Student: The target is a nuclear transport factor 2 family protein from Kitasatospora: MPRTPQQIFESYIHAGPLSRDADALAEAFTEDGVFEAPFVPADAEFPRRLVGREQIRSAMAAHYARGGKAGRTPNFAKSSFVLHTTTDPDVFIAEIDTVFDGDGDEGDTTASLVQIFRIRDDRIARLRDYFAPDLVD

The starting binder is: GELTEEEREQARNHLAFIVRIAKDRAGIEPEEAIDLLEEELEEAIEEVEEEGEEDENRRLTVTVGGVSFTMSKKDAKNLLKYIRELR

A model of the two together, with the target as the first chain:
Amino acid sequence: MPRTPQQIFESYIHAGPLSRDADALAEAFTEDGVFEAPFVPADAEFPRRLVGREQIRSAMAAHYARGGKAGRTPNFAKSSFVLHTTTDPDVFIAEIDTVFDGDGDEGDTTASLVQIFRIRDDRIARLRDYFAPDLVD
Amino acid sequence: GELTEEEREQARNHLAFIVRIAKDRAGIEPEEAIDLLEEELEEAIEEVEEEGEEDENRRLTVTVGGVSFTMSKKDAKNLLKYIRELR
Repeated sequence: MPRTPQQIFESYIHAGPLSRDADALAEAFTEDGVFEAPFVPADAEFPRRLVGREQIRSAMAAHYARGGKAGRTPNFAKSSFVLHTTTDPDVFIAEIDTVFDGDGDEGDTTASLVQIFRIRDDRIARLRDYFAPDLVD
Repeated sequence: GELTEEEREQARNHLAFIVRIAKDRAGIEPEEAIDLLEEELEEAIEEVEEEGEEDENRRLTVTVGGVSFTMSKKDAKNLLKYIRELR
């Protein structure tokens, strides 16, 4: 049976942000799958568009290897998401609030973002990840 | 050895993810889910190590409330250690 949008999204979260497993993340996409980050500037180190599993795997492996602010681990217990279905049964949208714990006297911070998923053959054919670019600086 | 802060954060997130899904899909309260997860982790890790597999990237699967979660042996060991620290 085909997976629901929530099952697909949770599997994506498990492979990517939670496990930081570039191989598993790439496998969540179709072979010709596309990842896009439309708000990322053209001169940014983080890629705006990746086509195919190997580009996705390689770029995300490099991203997960980065330290500093870009390498921060979210606090999943404080983070949340809401999924919206659309009139196209192959497309769903995730509204995401990602929380990062504060340090010492600093409070928690939240990065809000939107992801649009297009599904084919029970896998992600295209993910448009609308996040503010300073999340990956 | 002790978990690094980064390893502790990762383990905490695995726990939060699994507990949330166990409650949402199987109606299992967090305390029960943690008990089940601890037992499942111990058994899964021991089984893989009894096979003589030394690869810390070896994948194993644990089941909580009928929902299966696959992770590396390294992540599973860190998660188990984290749970034991809470207790």

Tutor: All structures and outcomes here are predictions, with no experimental measurements behind them.

Student: What does the binder mutation Q10I do in the first trial?

Tutor: Q10, in helix 1, grazes target L18, R20 and T73. Computed binding goes up sharply, making this the template, the design that subsequent mutations build on. Isoleucine only brushes target L18 and T73, so the benefit may be indirect: binder R20, for instance, now rests against target F76.

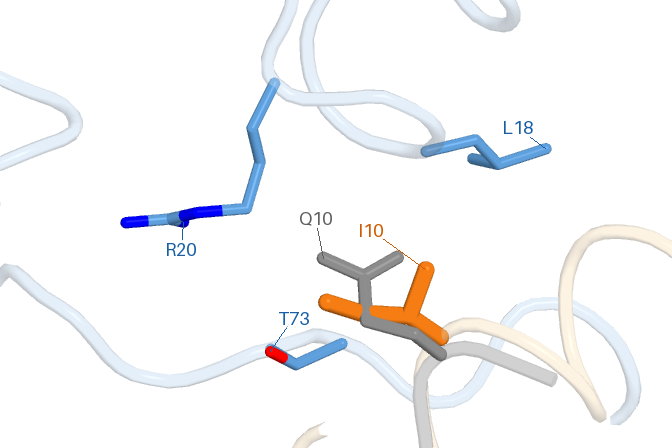
Q10I beside target L18, R20 and T73, with the old side chain gray, the new orange and target residues blue. In every panel, a dashed line is a polar contact in that particular model; the text counts only contacts that most of the models share.

Student: What about E9D, F69W and S72N?

Tutor: E9, in helix 1, lies against target T73 near the like-charged D101; binder F69 and S72, in strand 2, lack steady contacts. The modelled interaction gets much weaker. D9 keeps target T73, W69 meets target H14 and N72 grazes target D21. Binder F17 loses target H14 and F76, perhaps crowded by the tryptophan.

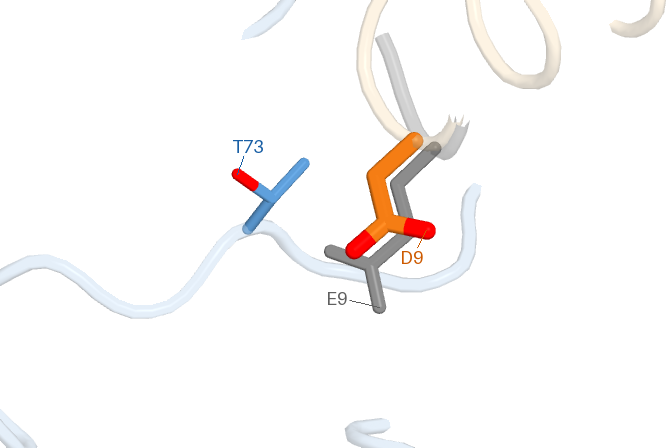
E9D beside target T73.

Student: And E9L, R12Y and R20A?

Tutor: Along helix 1, E9 touches target T73, R12 forms a salt bridge with target D101, and R20 leans on target F76. The set is predicted to be severely damaging. No reliable binding arrangement emerges, possibly because both arginines are gone.

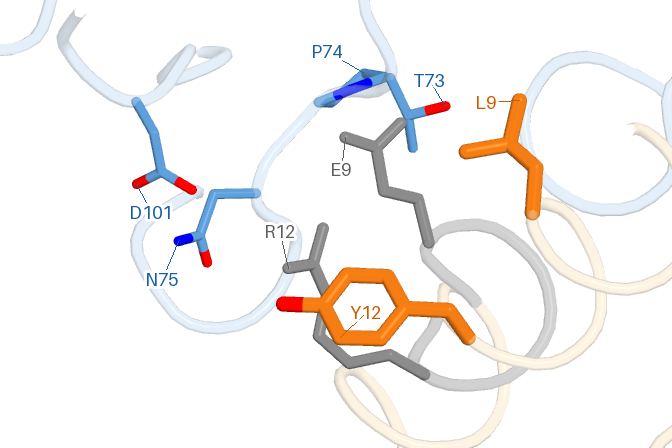
E9L and R12Y near target T73 and D101.

Student: How do E6D, A16V and F17M fare?

Tutor: On helix 1, E6 skims target T73, A16 touches target F76, and F17 spans target E10, I13, H14, L18 and F76. Computed binding goes down. D6 has no steady partner and V16 adds target A77. Binder M17 and R20 both lose their packing against target F76, which may explain the decline.

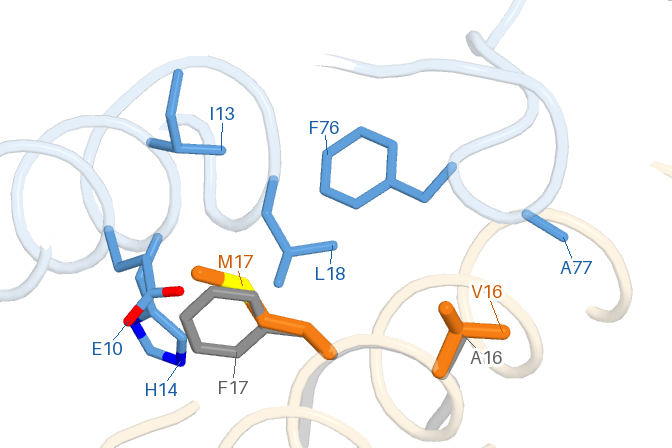
F17M and A16V near target H14, L18, F76 and A77.

Student: What happens with E6I, I10V and F17Y?

Tutor: E6 and I10 brush target T73, I10 also grazes target L18, and F17 covers the patch around target L18 and F76. This is expected to be a far weaker binder. Its placement is uncertain; tyrosine's hydroxyl may suit that largely nonpolar patch poorly.

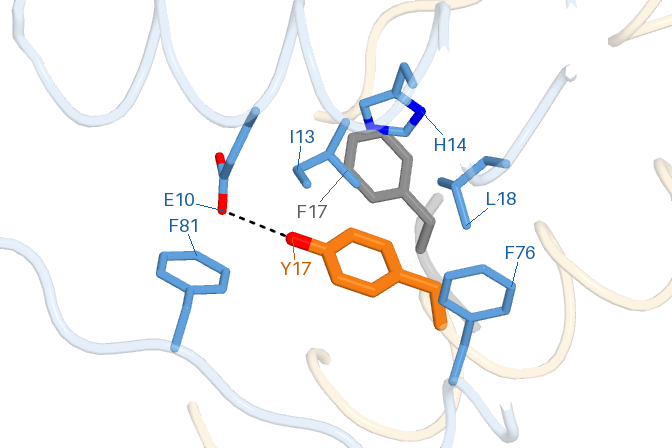
F17Y near target I13, H14, L18 and F76.

Student: And H14I, F17L and S72N?

Tutor: Binder H14, in helix 1, touches target H14 and hydrogen-bonds to target S19. F17 covers its patch, while S72 has no steady partner. The modelled interaction gets stronger, and this becomes the template. I14 grazes target H14 and S19, L17 fits against target H14, L18 and F76, and N72 hydrogen-bonds to target D21. Binder E6 also gains a salt bridge to target R20. Compact packing and new polar contacts may share the credit.

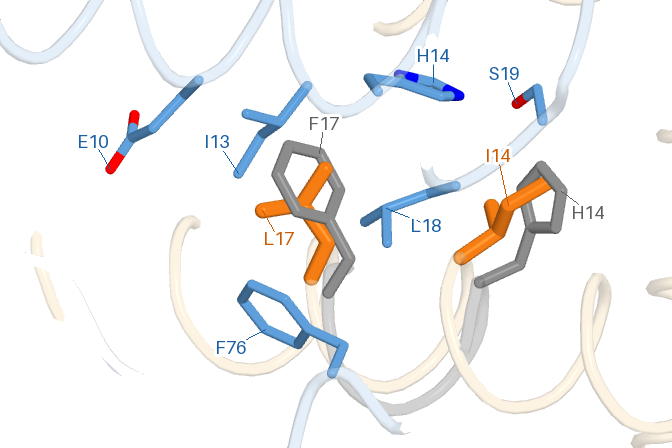
F17L and H14I near target H14, L18, S19 and F76.

Student: What of L17N, R20H and M71Q?

Tutor: L17 and R20 both contact target F76, and M71, in strand 2, skims target H14. The combination is predicted to be strongly deleterious. The binder finds no dependable position, plausibly because polar asparagine cannot replace leucine's hydrophobic packing.

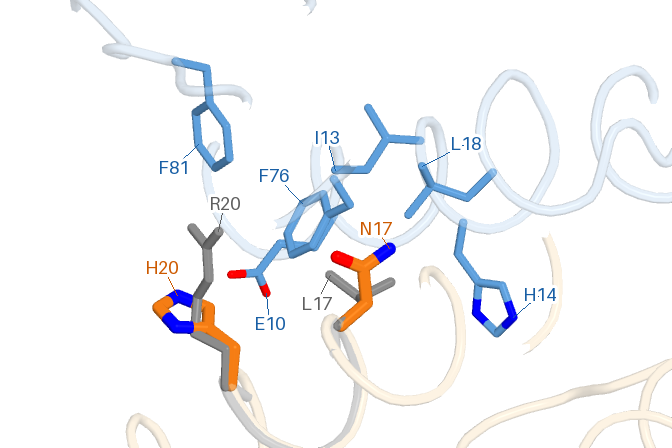
L17N and R20H overlaid on the template near target L18 and F76.

Student: What does N13W do alone?

Tutor: N13, in helix 1, nestles against target L18 and F76 and hydrogen-bonds to the target backbone at P74 and F76. Computed binding drops steeply. The binder sits differently, with W13 against target H84 and I93. The bulky ring probably cannot reproduce the small amide's backbone bonds.

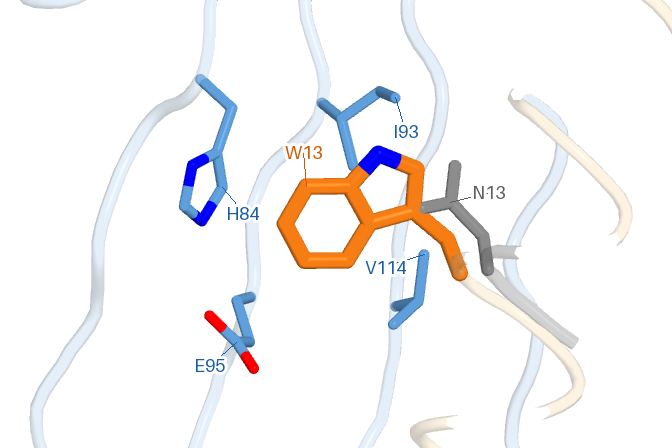
N13W, with the binders superimposed, near target H84 and I93.

Student: And E9T, R12G and R25E?

Tutor: E9 touches target T73 and R12 pairs with target D101. R25, also in helix 1, touches target Q7 and pairs with target E10. The modelled interaction weakens greatly. No trustworthy arrangement remains; likely causes include losing both salt bridges and glycine loosening the helix.

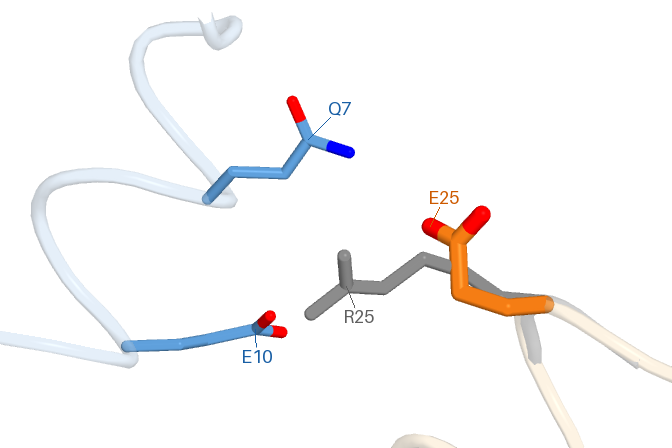
R25E overlaid on the template near target Q7 and E10.

Student: How about E9D, A16V and D75N?

Tutor: E9 contacts target T73, A16 contacts target F76, and D75, in helix 3, sits near the like-charged target D21. The set is predicted to be advantageous and becomes the template. D9 keeps its contact, V16 reaches target F76 and A77, and N75 hydrogen-bonds to target S19's backbone. Less repulsion and fuller packing probably help. E9D and A16V each appear in earlier losing trials, so a group's result cannot judge every member.

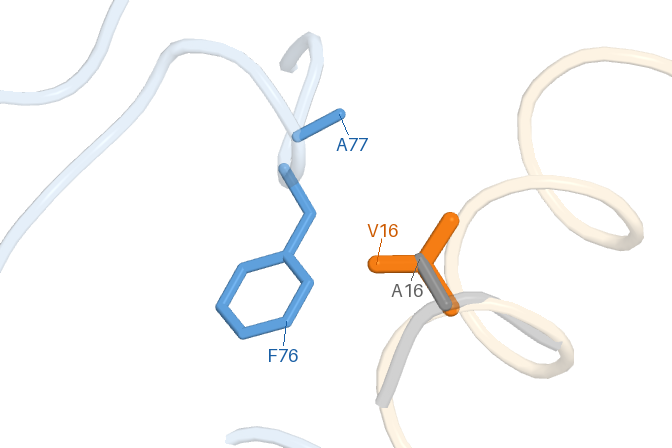
A16V beside target F76 and A77.

Student: What follows from I10V, V16S and N75R?

Tutor: I10 now rests on target S19 and R20, V16 on target F76 and A77, and N75 bonds to target S19. A weaker binder is expected. R75 keeps that bond, but V10 makes only glancing contacts, S16 loses target A77, and binder N72 loses its bond to target D21. The smaller side chains may pack too loosely.

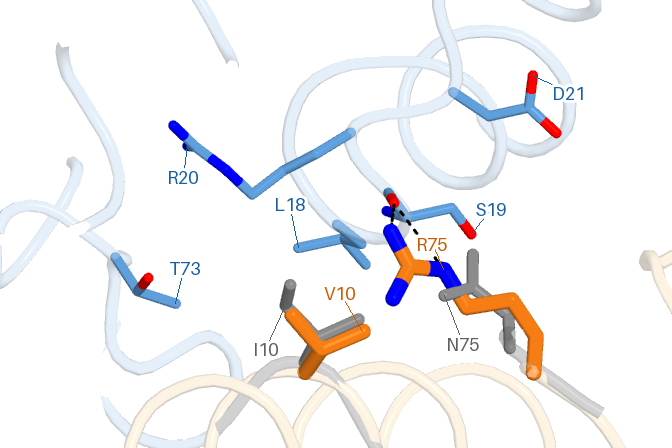
I10V and N75R near target S19, R20 and D21.

Student: And R12Q, N13D and R20F?

Tutor: R12 pairs with target D101, N13 bonds to the target backbone at P74 and F76, and R20 to that of A77. Computed binding falls sharply. The complex is unresolved, perhaps because a salt bridge and several hydrogen-bond donors vanish together.

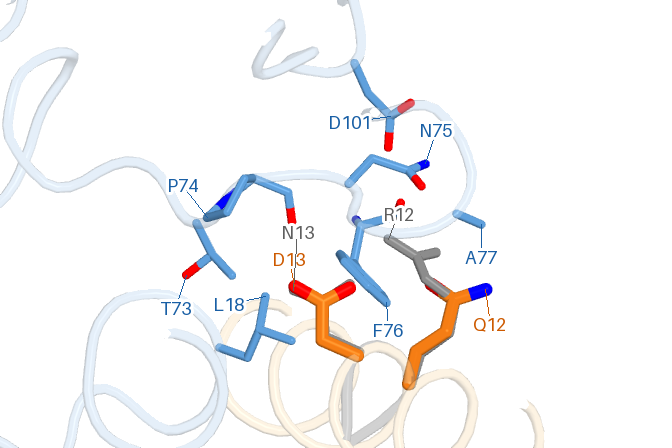
N13D and R12Q overlaid on the template near target P74, F76 and D101.

Student: What about I10L, R59K and F69N?

Tutor: I10 touches target S19 and R20; R59, in strand 1, forms a salt bridge with target D21; F69 brushes target H14. These mutations are predicted to be highly damaging. Two look conservative, but with no credible placement, contacts cannot explain the result.

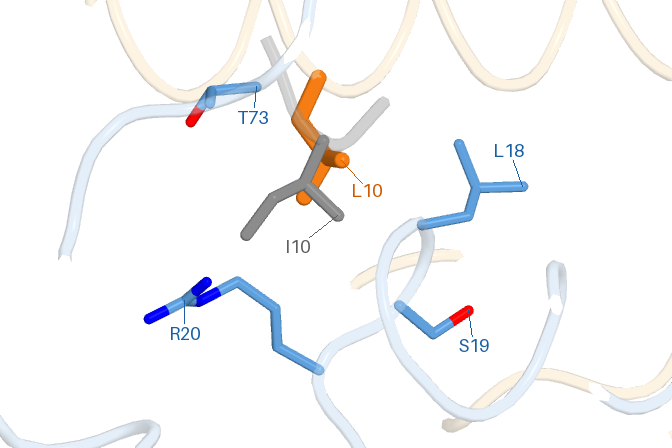
I10L near target L18, S19 and R20.

Student: And R12Q, R25Y and N75S?

Tutor: The original residues engage target D101, E10 and the S19 backbone, respectively. The modelled interaction gets far weaker. The binder has no clear seat, again possibly for want of two arginine salt bridges.

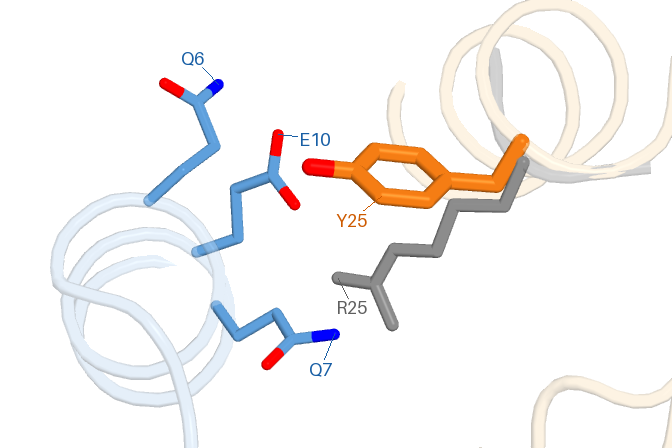
R25Y overlaid on the template near target Q7 and E10.

Student: How do L17F, R25E and N75T do?

Tutor: L17 contacts target H14, L18 and F76, R25 pairs with target E10, and N75 bonds to target S19. This is expected to be a much weaker binder. F17 adds target E10 and I13, but E25 and T75 hold no steady contacts. The lost polar interactions seem to outweigh the broader packing.

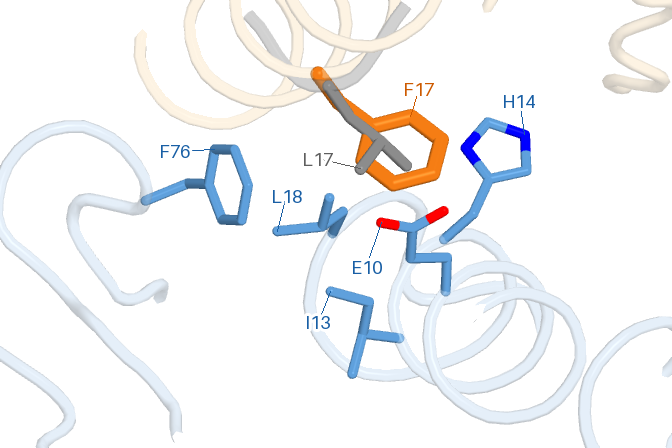
L17F near target E10, I13, H14, L18 and F76.

Student: What of R12Q, I21H and R25N?

Tutor: R12 pairs with target D101, while I21, in helix 1, and R25 both meet target E10. The trio is predicted to be markedly deleterious. H21 hydrogen-bonds to target E10, but Q12 and N25 lack steady partners. One hydrogen bond apparently cannot replace two salt bridges.

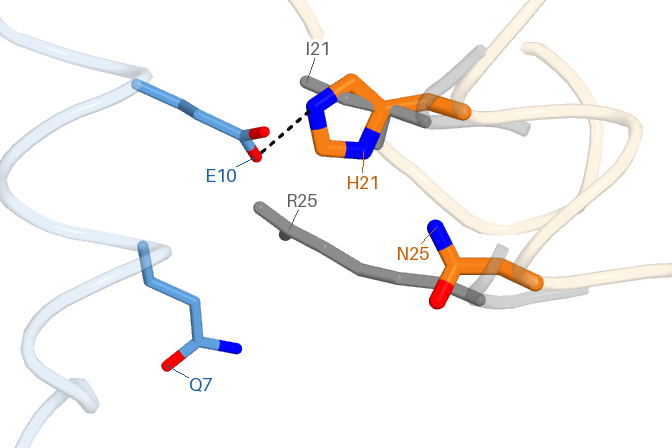
I21H and R25N beside target Q7 and E10.

Student: And E6G, I14F and T70L?

Tutor: E6 pairs with target R20, I14 lies against target H14 and S19, and T70, in strand 2, grazes target H14. Computed binding goes far down. F14 keeps those partners and L70's backbone bonds to target H14. However, G6 loses the salt bridge, binder I10 its packing, and binder N72 its bond to target D21, suggesting this edge loosens.

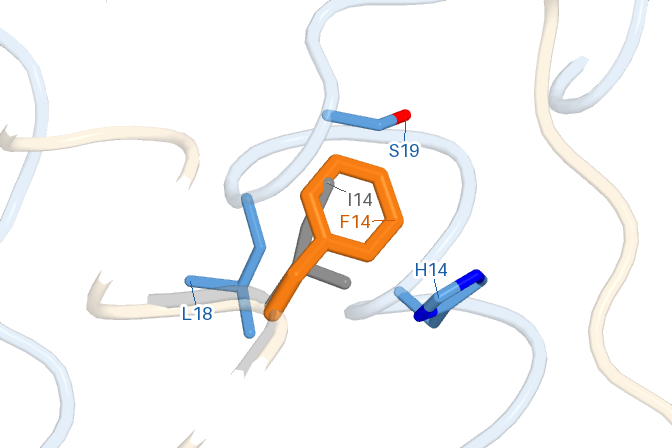
I14F beside target H14, L18 and S19.

Student: What does R20L do alone?

Tutor: Binder R20 lies along target F76 and hydrogen-bonds to target A77's backbone. The modelled interaction becomes much weaker. The binder shifts, and L20 merely skims target F76. Leucine likely lacks both the reach and the polar tip needed here.

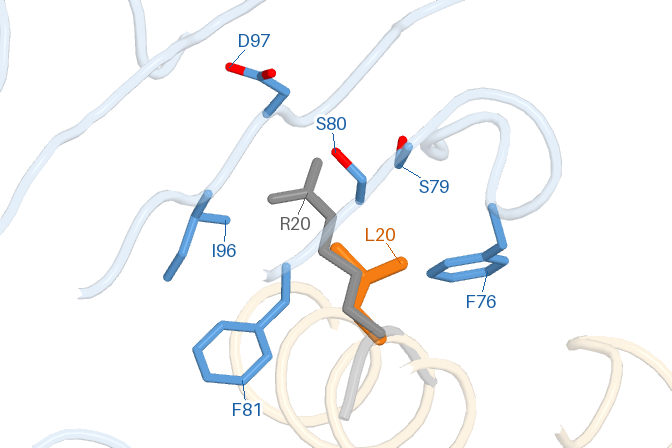
R20L, with the binders superimposed, near target F76 and F81.

Student: Which design comes out best, and what does this target want?

Tutor: The design carrying E9D, Q10I, H14I, A16V, F17L, S72N and D75N, predicted to bind far more strongly than the start: GELTEEERDIARNILVLIVRIAKDRAGIEPEEAIDLLEEELEEAIEEVEEEGEEDENRRLTVTVGGVSFTMNKKNAKNLLKYIRELR

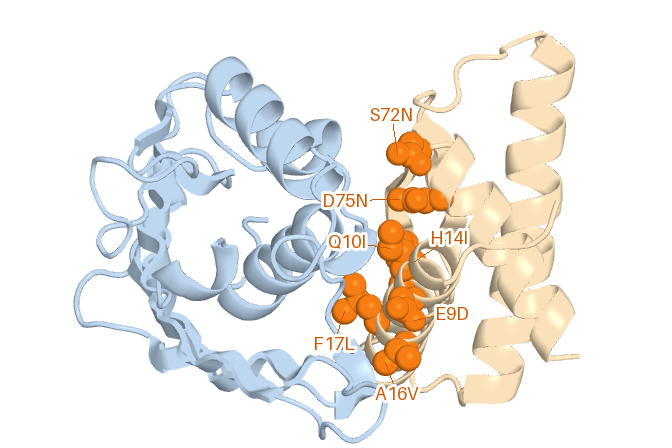
The final complex, with the target pale blue, the binder pale orange and mutated side chains as orange spheres.

Tutor: The predictions favor an interface carried by binder helix 1. Single mutations give the clearest support to isoleucine at 10, a small amide at 13 and a long arginine at 20, the latter two bonding to the target backbone around F76.

Grouped mutations suggest, less certainly, aliphatic side chains at binder 14, 16, 17 and 21, surrounded by complementary charges: binder R12, R25 and R59 facing target D101, E10 and D21, and binder E6 facing target R20. Neutral amides at binder 72 and 75 suit target D21 and S19.

The predictions disfavor bulk at binder 13, shortening its R20, polar replacements at 16 or 17, giving up salt bridges, and acids at 25 or 75 beside the target's own negative charges.